# Mutating a nanobody against the pilin assembly protein TrbC

The starting design was a 115-residue nanobody modelled against a helix and an adjoining loop of TrbC, a Type-F conjugative transfer system pilin assembly protein. All structures and binding effects described here were computed, not measured.

Target sequence: MPKIALFSLLILITSIATQAEEGIPLEGITQETAYFLSSSIPEKTLVPLLKSAQAKGITVYFNGLIDNSMEKTARYLLNLIEKYQVAGIRVDPLRFDYYGIIQAPALVKRCGKDFDIVYGSMALDEGLTQINRHGACRNE

Starting nanobody: QVQLQESGGGLVQPGGSLRLSCAASGSTFPMSLMGWYRQPPGKQREWVATILVNGNEFYADSVKGRFAISRDNAKNTVYLQMNDLKPEDTAVYYCNAIKNKKESWGQGTQVTVSS

Computed backbone of the complex, before any changes:
């Protein structure tokens, strides 16, 4: 049996909305499209993915554990934001845990209690098409 | 040259609050990054919190839920709201900022939390 209430309380306490004001608490979200990336992805591959997500208004999430340091993660993201003029990037390890994201890139579309995950470096349009054809969250 | 000036430090009882401010001068553009570090007595300087020009906030585990960083880009100023202060928060607090890959530091402001 899942211990959802206990984990939800711990998540609420540990996540503190102040550090994720734009990231929105996971409770109460009924729909979202989110793109999960990693600093381990080379910039040559990473930047087109960031630009594609930005063009579609899709929030990008990083786990935030560069050398197990949130400070280094903030400086890494600064470099991406300044060098490539990207937006819509957040750090949210709790979202990774919630969806069970095990590798990046990962595209998630949530509809109520259901969500679909597409892994891999395919174009975002292709990933969305796969969800719309085969996923629980398809727009039929 | 960017110059940083901290203010708002002082003496407070445990459980109290303080708000630190740090204004950047010498640039008409917002700093790309602003943040706070602290140096407790007899210890190495440690990172506290960072806020990017786009509003992303990052916190050390030891201050999560008690401290809140914010910024006013029009004033080139960063703030640190410190709530539920503990004796362990006693330190000199330093502001830093980055613009054009150049990092600047303030001279520090003393925060003392004692019963």

Numbering is sequential along each chain and follows no antibody scheme. The binder's S32 and L33 (CDR1), L52 (CDR2) and I98 (CDR3) surrounded target L78, while its W47, T50 and F58 covered the patch around target M70 and A74. Binder Y37 hydrogen-bonded to target E71 and R75, and binder E103 formed a salt bridge with that arginine. Binder N56 reached the target loop at I89.

Each step mutated the incumbent, the best design so far.

## 1. L33E and L52M

Both binder leucines had rested against target L78. For the binder carrying L33E and L52M, predicted association was strongly disfavored relative to the incumbent, which was retained. No reliable binding geometry emerged. A charge beside a hydrophobic residue was plausibly costly, although the methionine may have contributed.

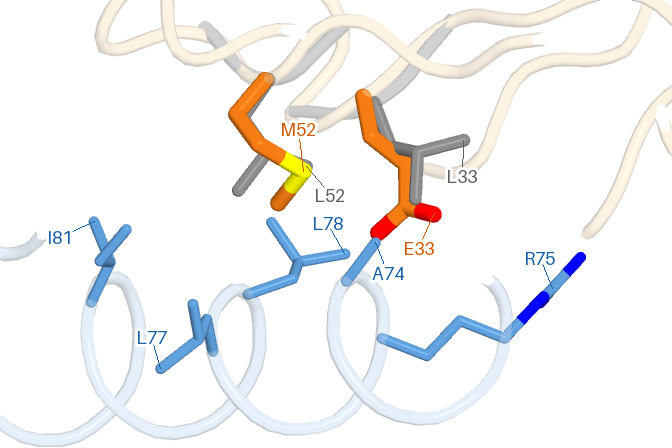
L33E and L52M overlaid on the earlier pose near target L77, L78 and I81, with old side chains gray, new ones orange and target residues blue. Only one of the repeated predictions is pictured each time, with dashes for its possible hydrogen bonds; the text goes by what most predictions agree on, which may be fewer bonds.

## 2. T50S and F58Y

Binder T50 had touched target A74, and F58 had covered target M70, A74, L77 and V91. In the model, T50S with F58Y seemed to hurt binding badly, and the variant could not be placed with confidence. Removing a methyl group and adding a hydroxyl may both have suited this nonpolar patch poorly.

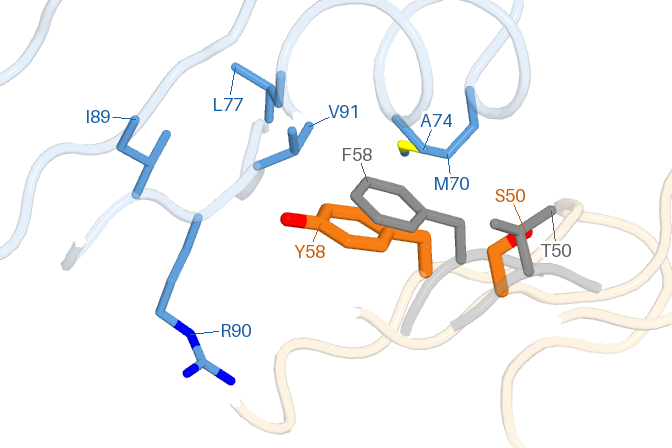
T50S and F58Y near target M70, A74, L77 and V91.

## 3. E57P, I98V and K99R

Binder E57 had grazed target Q19, I98 had met target L78, and K99 had lacked a steady partner. Together, E57P, I98V and K99R were predicted to weaken binding. The new contacts were uncertain. Proline might have distorted CDR2, but its effect was not isolated.

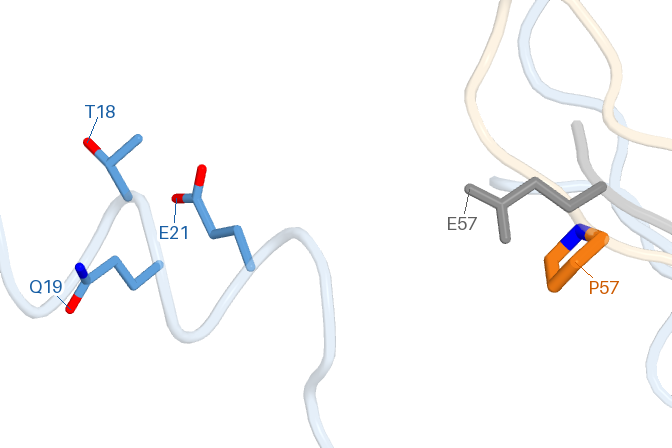
E57P near target T18, Q19 and E21.

## 4. L33S, E57G and I98R

Binder L33 and I98 had flanked target L78, while E57 had only brushed target Q19. With L33S, E57G and I98R, the modelled complex weakened sharply and had no dependable arrangement. Replacing hydrophobic side chains with polar and charged ones probably spoiled the cover over target L78.

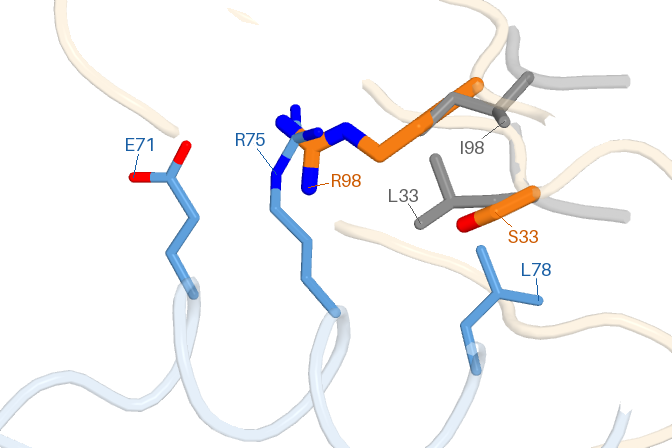
L33S and I98R overlaid on the earlier pose near target E71, R75 and L78.

## 5. S32N, I98V and K99R

Binder S32 had hydrogen-bonded to target E82 and, like I98, touched target L78; K99 had made no lasting contact. The computed outlook for S32N, I98V and K99R was positive, and this variant became the incumbent.

Binder N32 kept the bond to target E82, V98 still met target L78, and R99 skimmed target E82. The backbones of binder N100 and K101 also gained hydrogen bonds to that glutamate, and L33 gained packing against target R75. A better-seated CDR3 may explain the improvement. Since step 3 shared I98V and K99R, the difference lay in adding S32N, omitting E57P, or both.

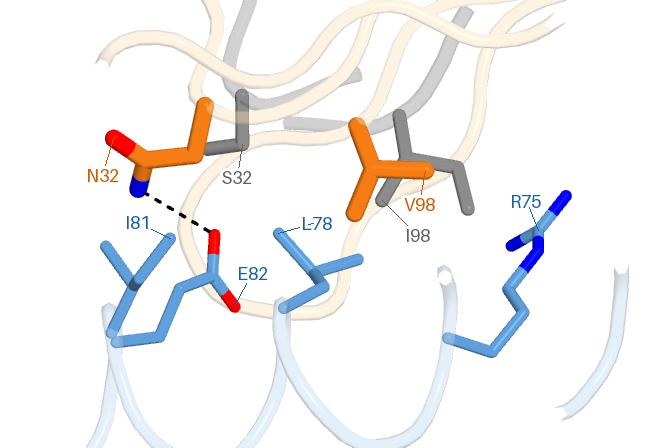
S32N and I98V near target R75, L78, I81 and E82.

## 6. T50Q, E57F and N96G

Binder T50 had sat against target A74, E57 had lacked a steady contact, and N96 had grazed target R75. With T50Q, E57F and N96G, predicted association was heavily disfavored. No trustworthy placement was found. Glutamine may have crowded the helix, or glycine may have loosened the base of CDR3.

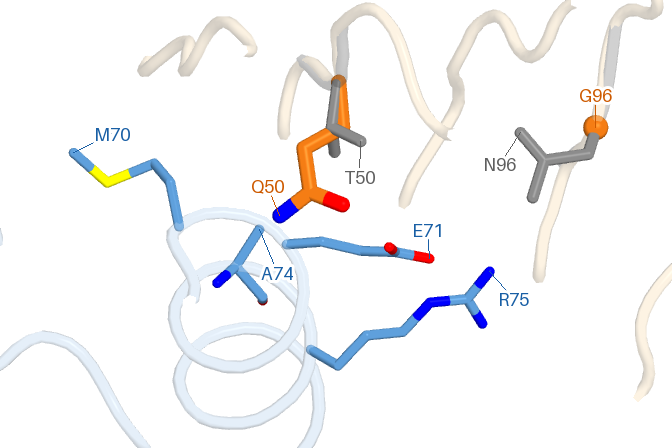
T50Q and N96G overlaid on the earlier pose near target A74 and R75.

## 7. N54D, G55N and R99K

Binder N54, G55 and R99 had lightly touched target I81, R90 and E82, respectively. By calculation, N54D, G55N and R99K seemed to hurt binding severely. The geometry was unresolved, and such faint original contacts did not explain the loss.

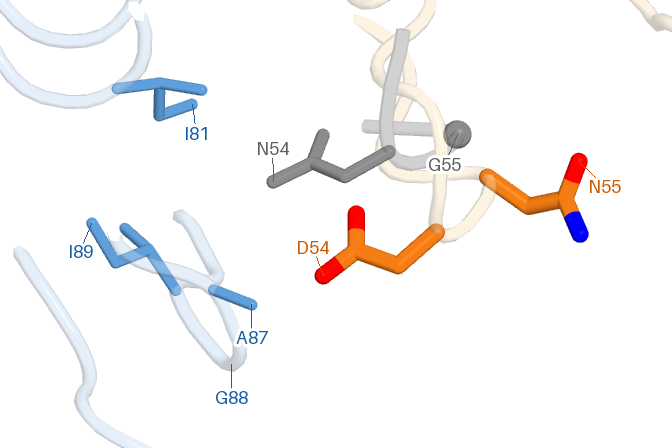
N54D and G55N near target I81, A87, G88 and I89.

## 8. V53F, Y59Q and K101G

Binder V53 and Y59 had skimmed target I81 and M70, respectively, and the K101 backbone had bonded to target E82. V53F, Y59Q and K101G were predicted to weaken binding greatly. No convincing complex formed. Glycine retains backbone bonding groups, so any harm from it might have come through flexibility; either other mutation could also have been responsible.

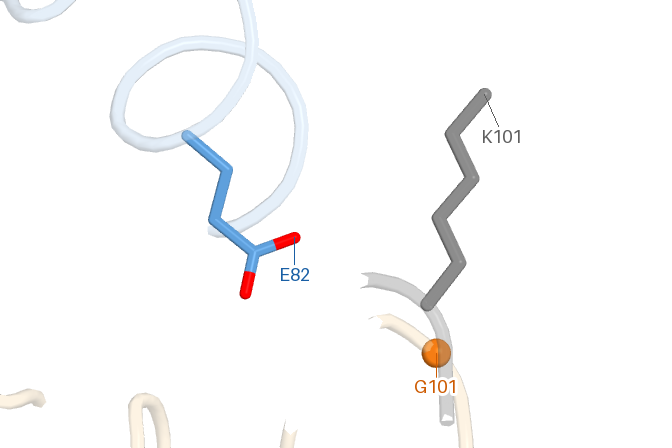
K101G beside target E82.

## 9. N54D and G55N

Binder N54 had brushed target I81, and G55 target R90. Owing to N54D and G55N, the modelled complex weakened markedly, leaving its contacts uncertain. The loss in step 7 therefore had not required R99K. Glycine permits turn conformations that most residues resist, making its replacement one possible cause.

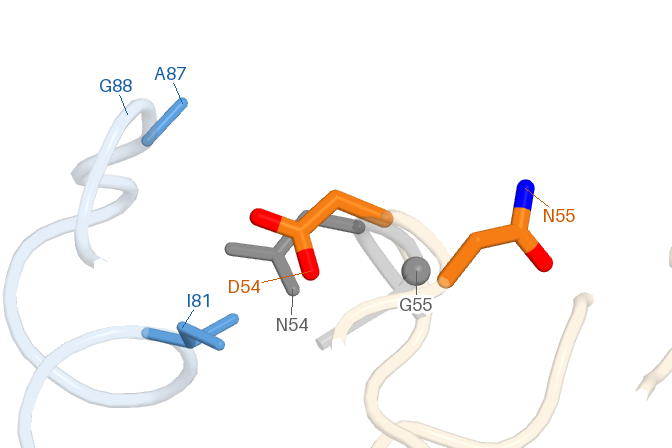
N54D and G55N overlaid on the earlier pose near target I81, A87 and G88.

## 10. L52P, Y59F and E103L

Binder L52 had leaned on target L77, Y59 had grazed target M70, and E103 had paired with target R75. The predicted outlook for L52P, Y59F and E103L was strongly negative. No secure orientation emerged. Leucine could not preserve the salt bridge, and proline may have disrupted the CDR2 strand.

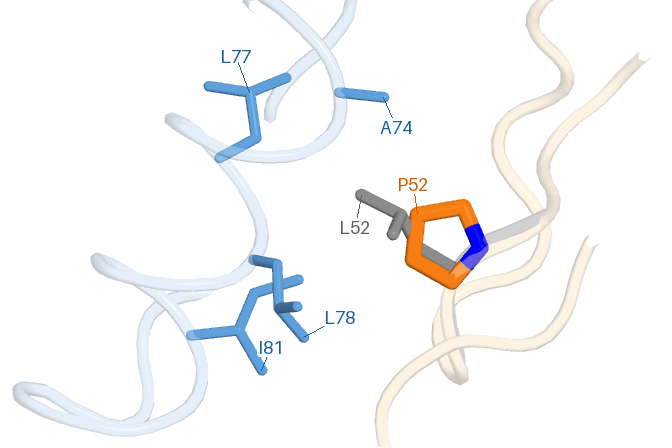
L52P overlaid on the earlier pose near target A74, L77, L78 and I81.

## 11. E57D and N100G

Binder E57 had lacked a regular partner, whereas the N100 backbone had bonded to target E82. For the binder carrying E57D and N100G, computed association was far less favorable. Its placement was uncertain. A more flexible CDR3 might have presented its backbone less well, though E57D could not be excluded.

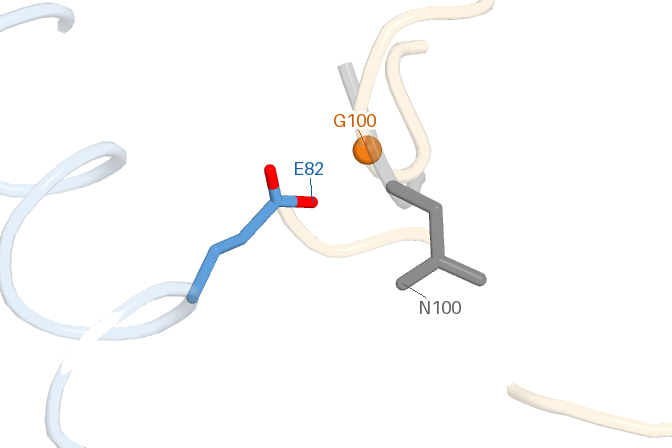
N100G overlaid on the earlier pose beside target E82.

## 12. F29E and N54D

Binder F29 had made no steady contact, and N54 had only grazed target I81. In the model, F29E with N54D seemed to help binding greatly, and both were carried into the new incumbent.

Binder D54 formed a salt bridge and a backbone hydrogen bond with target R90, bonded to the backbone of target G88, and rested on target A87. Binder N32 and V53 gained packing against target I81, while F58 lost target V91. Charge pairing with the loop was the likeliest explanation, although binder E29, still without a partner, could have helped indirectly. The contrast with step 9 cast suspicion on G55N.

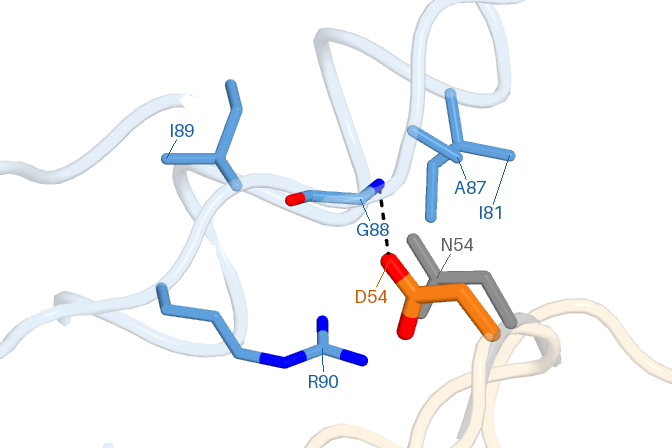
N54D near target A87, G88, I89 and R90.

## 13. N32L and N56S

Binder N32 had touched target I81 and hydrogen-bonded to E82; binder N56 had bonded to the target I89 backbone and leaned on R90. N32L and N56S were predicted to weaken binding substantially. The leucine met target L78 and E82 without a hydrogen bond, while the serine kept its bond but lost the packing against target R90. Either loss could have mattered.

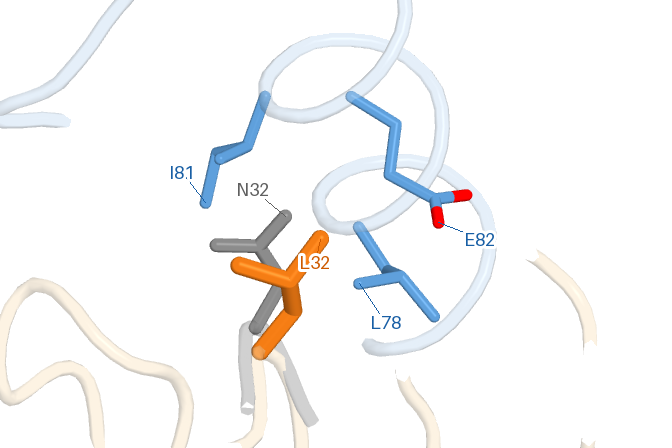
N32L near target L78, I81 and E82.

## 14. V53I, N56S and K102Q

Binder V53 had rested on target I81, N56 had engaged target I89 and R90, and K102 had lacked a stable contact. With V53I, N56S and K102Q, the computed complex weakened sharply. Binder I53 and S56 only skimmed those partners, Q102 remained free, and D54 lost its packing against target A87. CDR2 apparently fitted less closely.

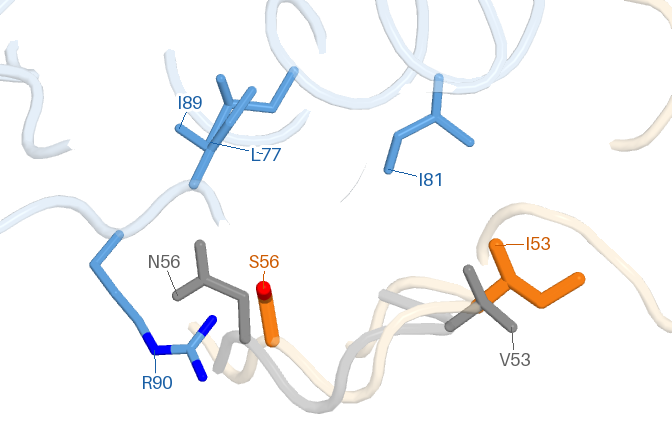
V53I and N56S near target L77, I81, I89 and R90.

## 15. E29L, G55D and R99K

Binder E29 and G55 had lacked steady partners, and R99 had brushed target E82. The predicted outlook for E29L, G55D and R99K was very poor. Contacts at these positions were unchanged, but binder N32 and L52 lost packing against target I81, as did D54 against target A87. This suggested an indirect effect, perhaps again from replacing the CDR2 glycine.

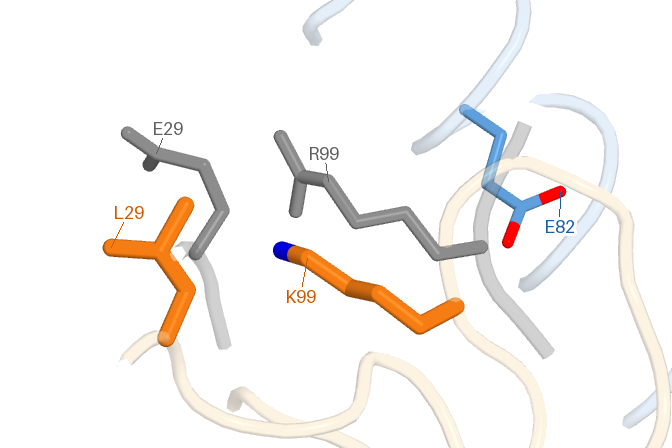
E29L and R99K, shown with target E82.

## 16. N32I, F58Y and R99N

Binder N32 had engaged target I81 and E82, F58 had covered target M70, T73, A74 and L77, and R99 had grazed target E82. With N32I, F58Y and R99N, predicted association was strongly disfavored. The nanobody sat differently: its I32 met target M70 and E71, its Y58 met target L78, N79 and E82, and its N99 brushed target M70. Losing an amide or burying a hydroxyl may have undermined the original orientation.

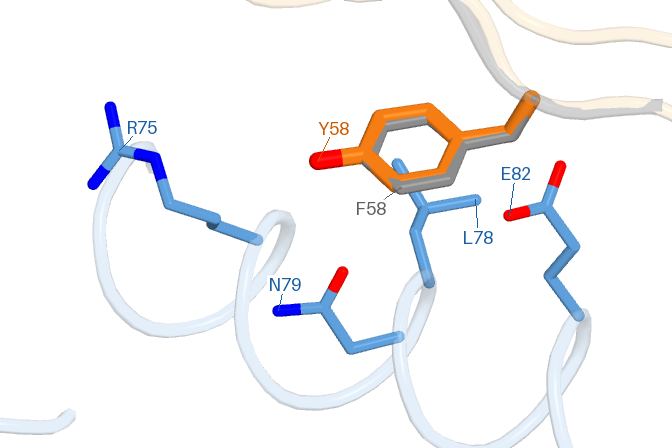
F58Y near target L78, N79 and E82, with the old binder overlaid on the new pose.

## 17. F58W and K101T

Binder F58 had covered the patch around target A74, and the K101 backbone had bonded to target E82. By calculation, F58W with K101T seemed to hurt binding. Tryptophan kept the patch and added target V91, while threonine preserved the backbone bond, so the contacts did not explain the decline.

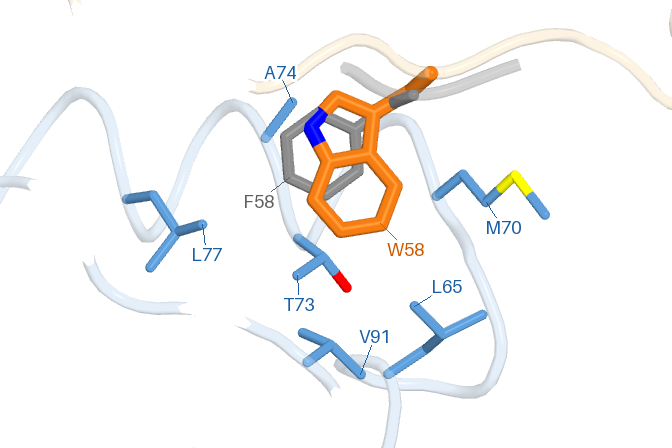
F58W near target M70, T73, A74, L77 and V91.

## 18. N32S and V98T

Binder N32 had engaged target I81 and E82, and V98 had rested against target L78. N32S and V98T were predicted to weaken binding greatly. Serine kept the bond to target E82 but, along with binder L52 and V53, lost packing against target I81. Threonine only skimmed target R75 and L78. Poorer hydrophobic cover probably outweighed a new hydrogen bond from binder N96 to target R75.

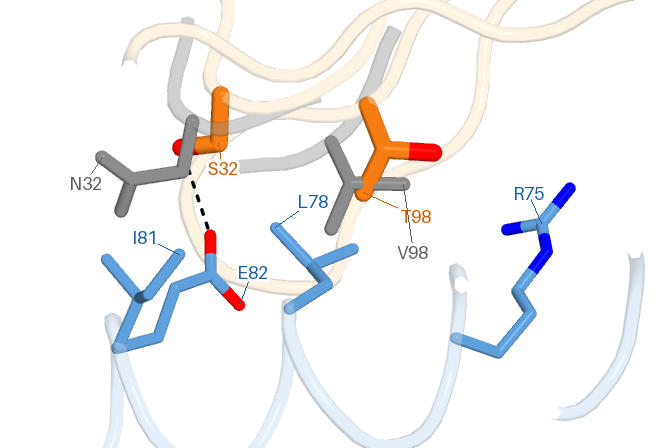
N32S and V98T near target R75, L78, I81 and E82.

## The final design and the target's preferences

The best design came from step 12 and carried F29E, S32N, N54D, I98V and K99R. It was predicted to bind far better than the start, through a confidently modelled interface.

Final nanobody: QVQLQESGGGLVQPGGSLRLSCAASGSTEPMNLMGWYRQPPGKQREWVATILVDGNEFYADSVKGRFAISRDNAKNTVYLQMNDLKPEDTAVYYCNAVRNKKESWGQGTQVTVSS

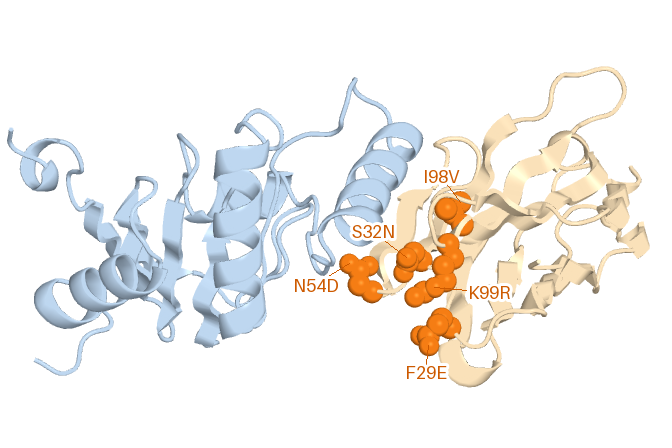
The final complex, with the target pale blue, the binder pale orange and side chains differing from the start as orange spheres.

The predictions favored nonpolar cover along the target helix: binder L33 and V98 over target L78, binder L52 and V53 against target I81, and binder W47, T50 and F58 around target M70 and A74.

Polar partners framed this core. Target E82 was met by the binder's N32 amide and the backbone of its N100 and K101, and target R75 by the binder's Y37 hydroxyl and acidic E103. At the target loop around R90, the preferred binder motif was D54, G55 and N56.

The predictions disfavored variants with polar residues at binder position 33 or 98, aliphatic residues at 32, serine at 56, larger rings at 58, prolines in CDR2, new glycines in CDR3, or replacements of G55. Because mutations always came in groups, these cautions applied to combinations and remained inferences for any single position.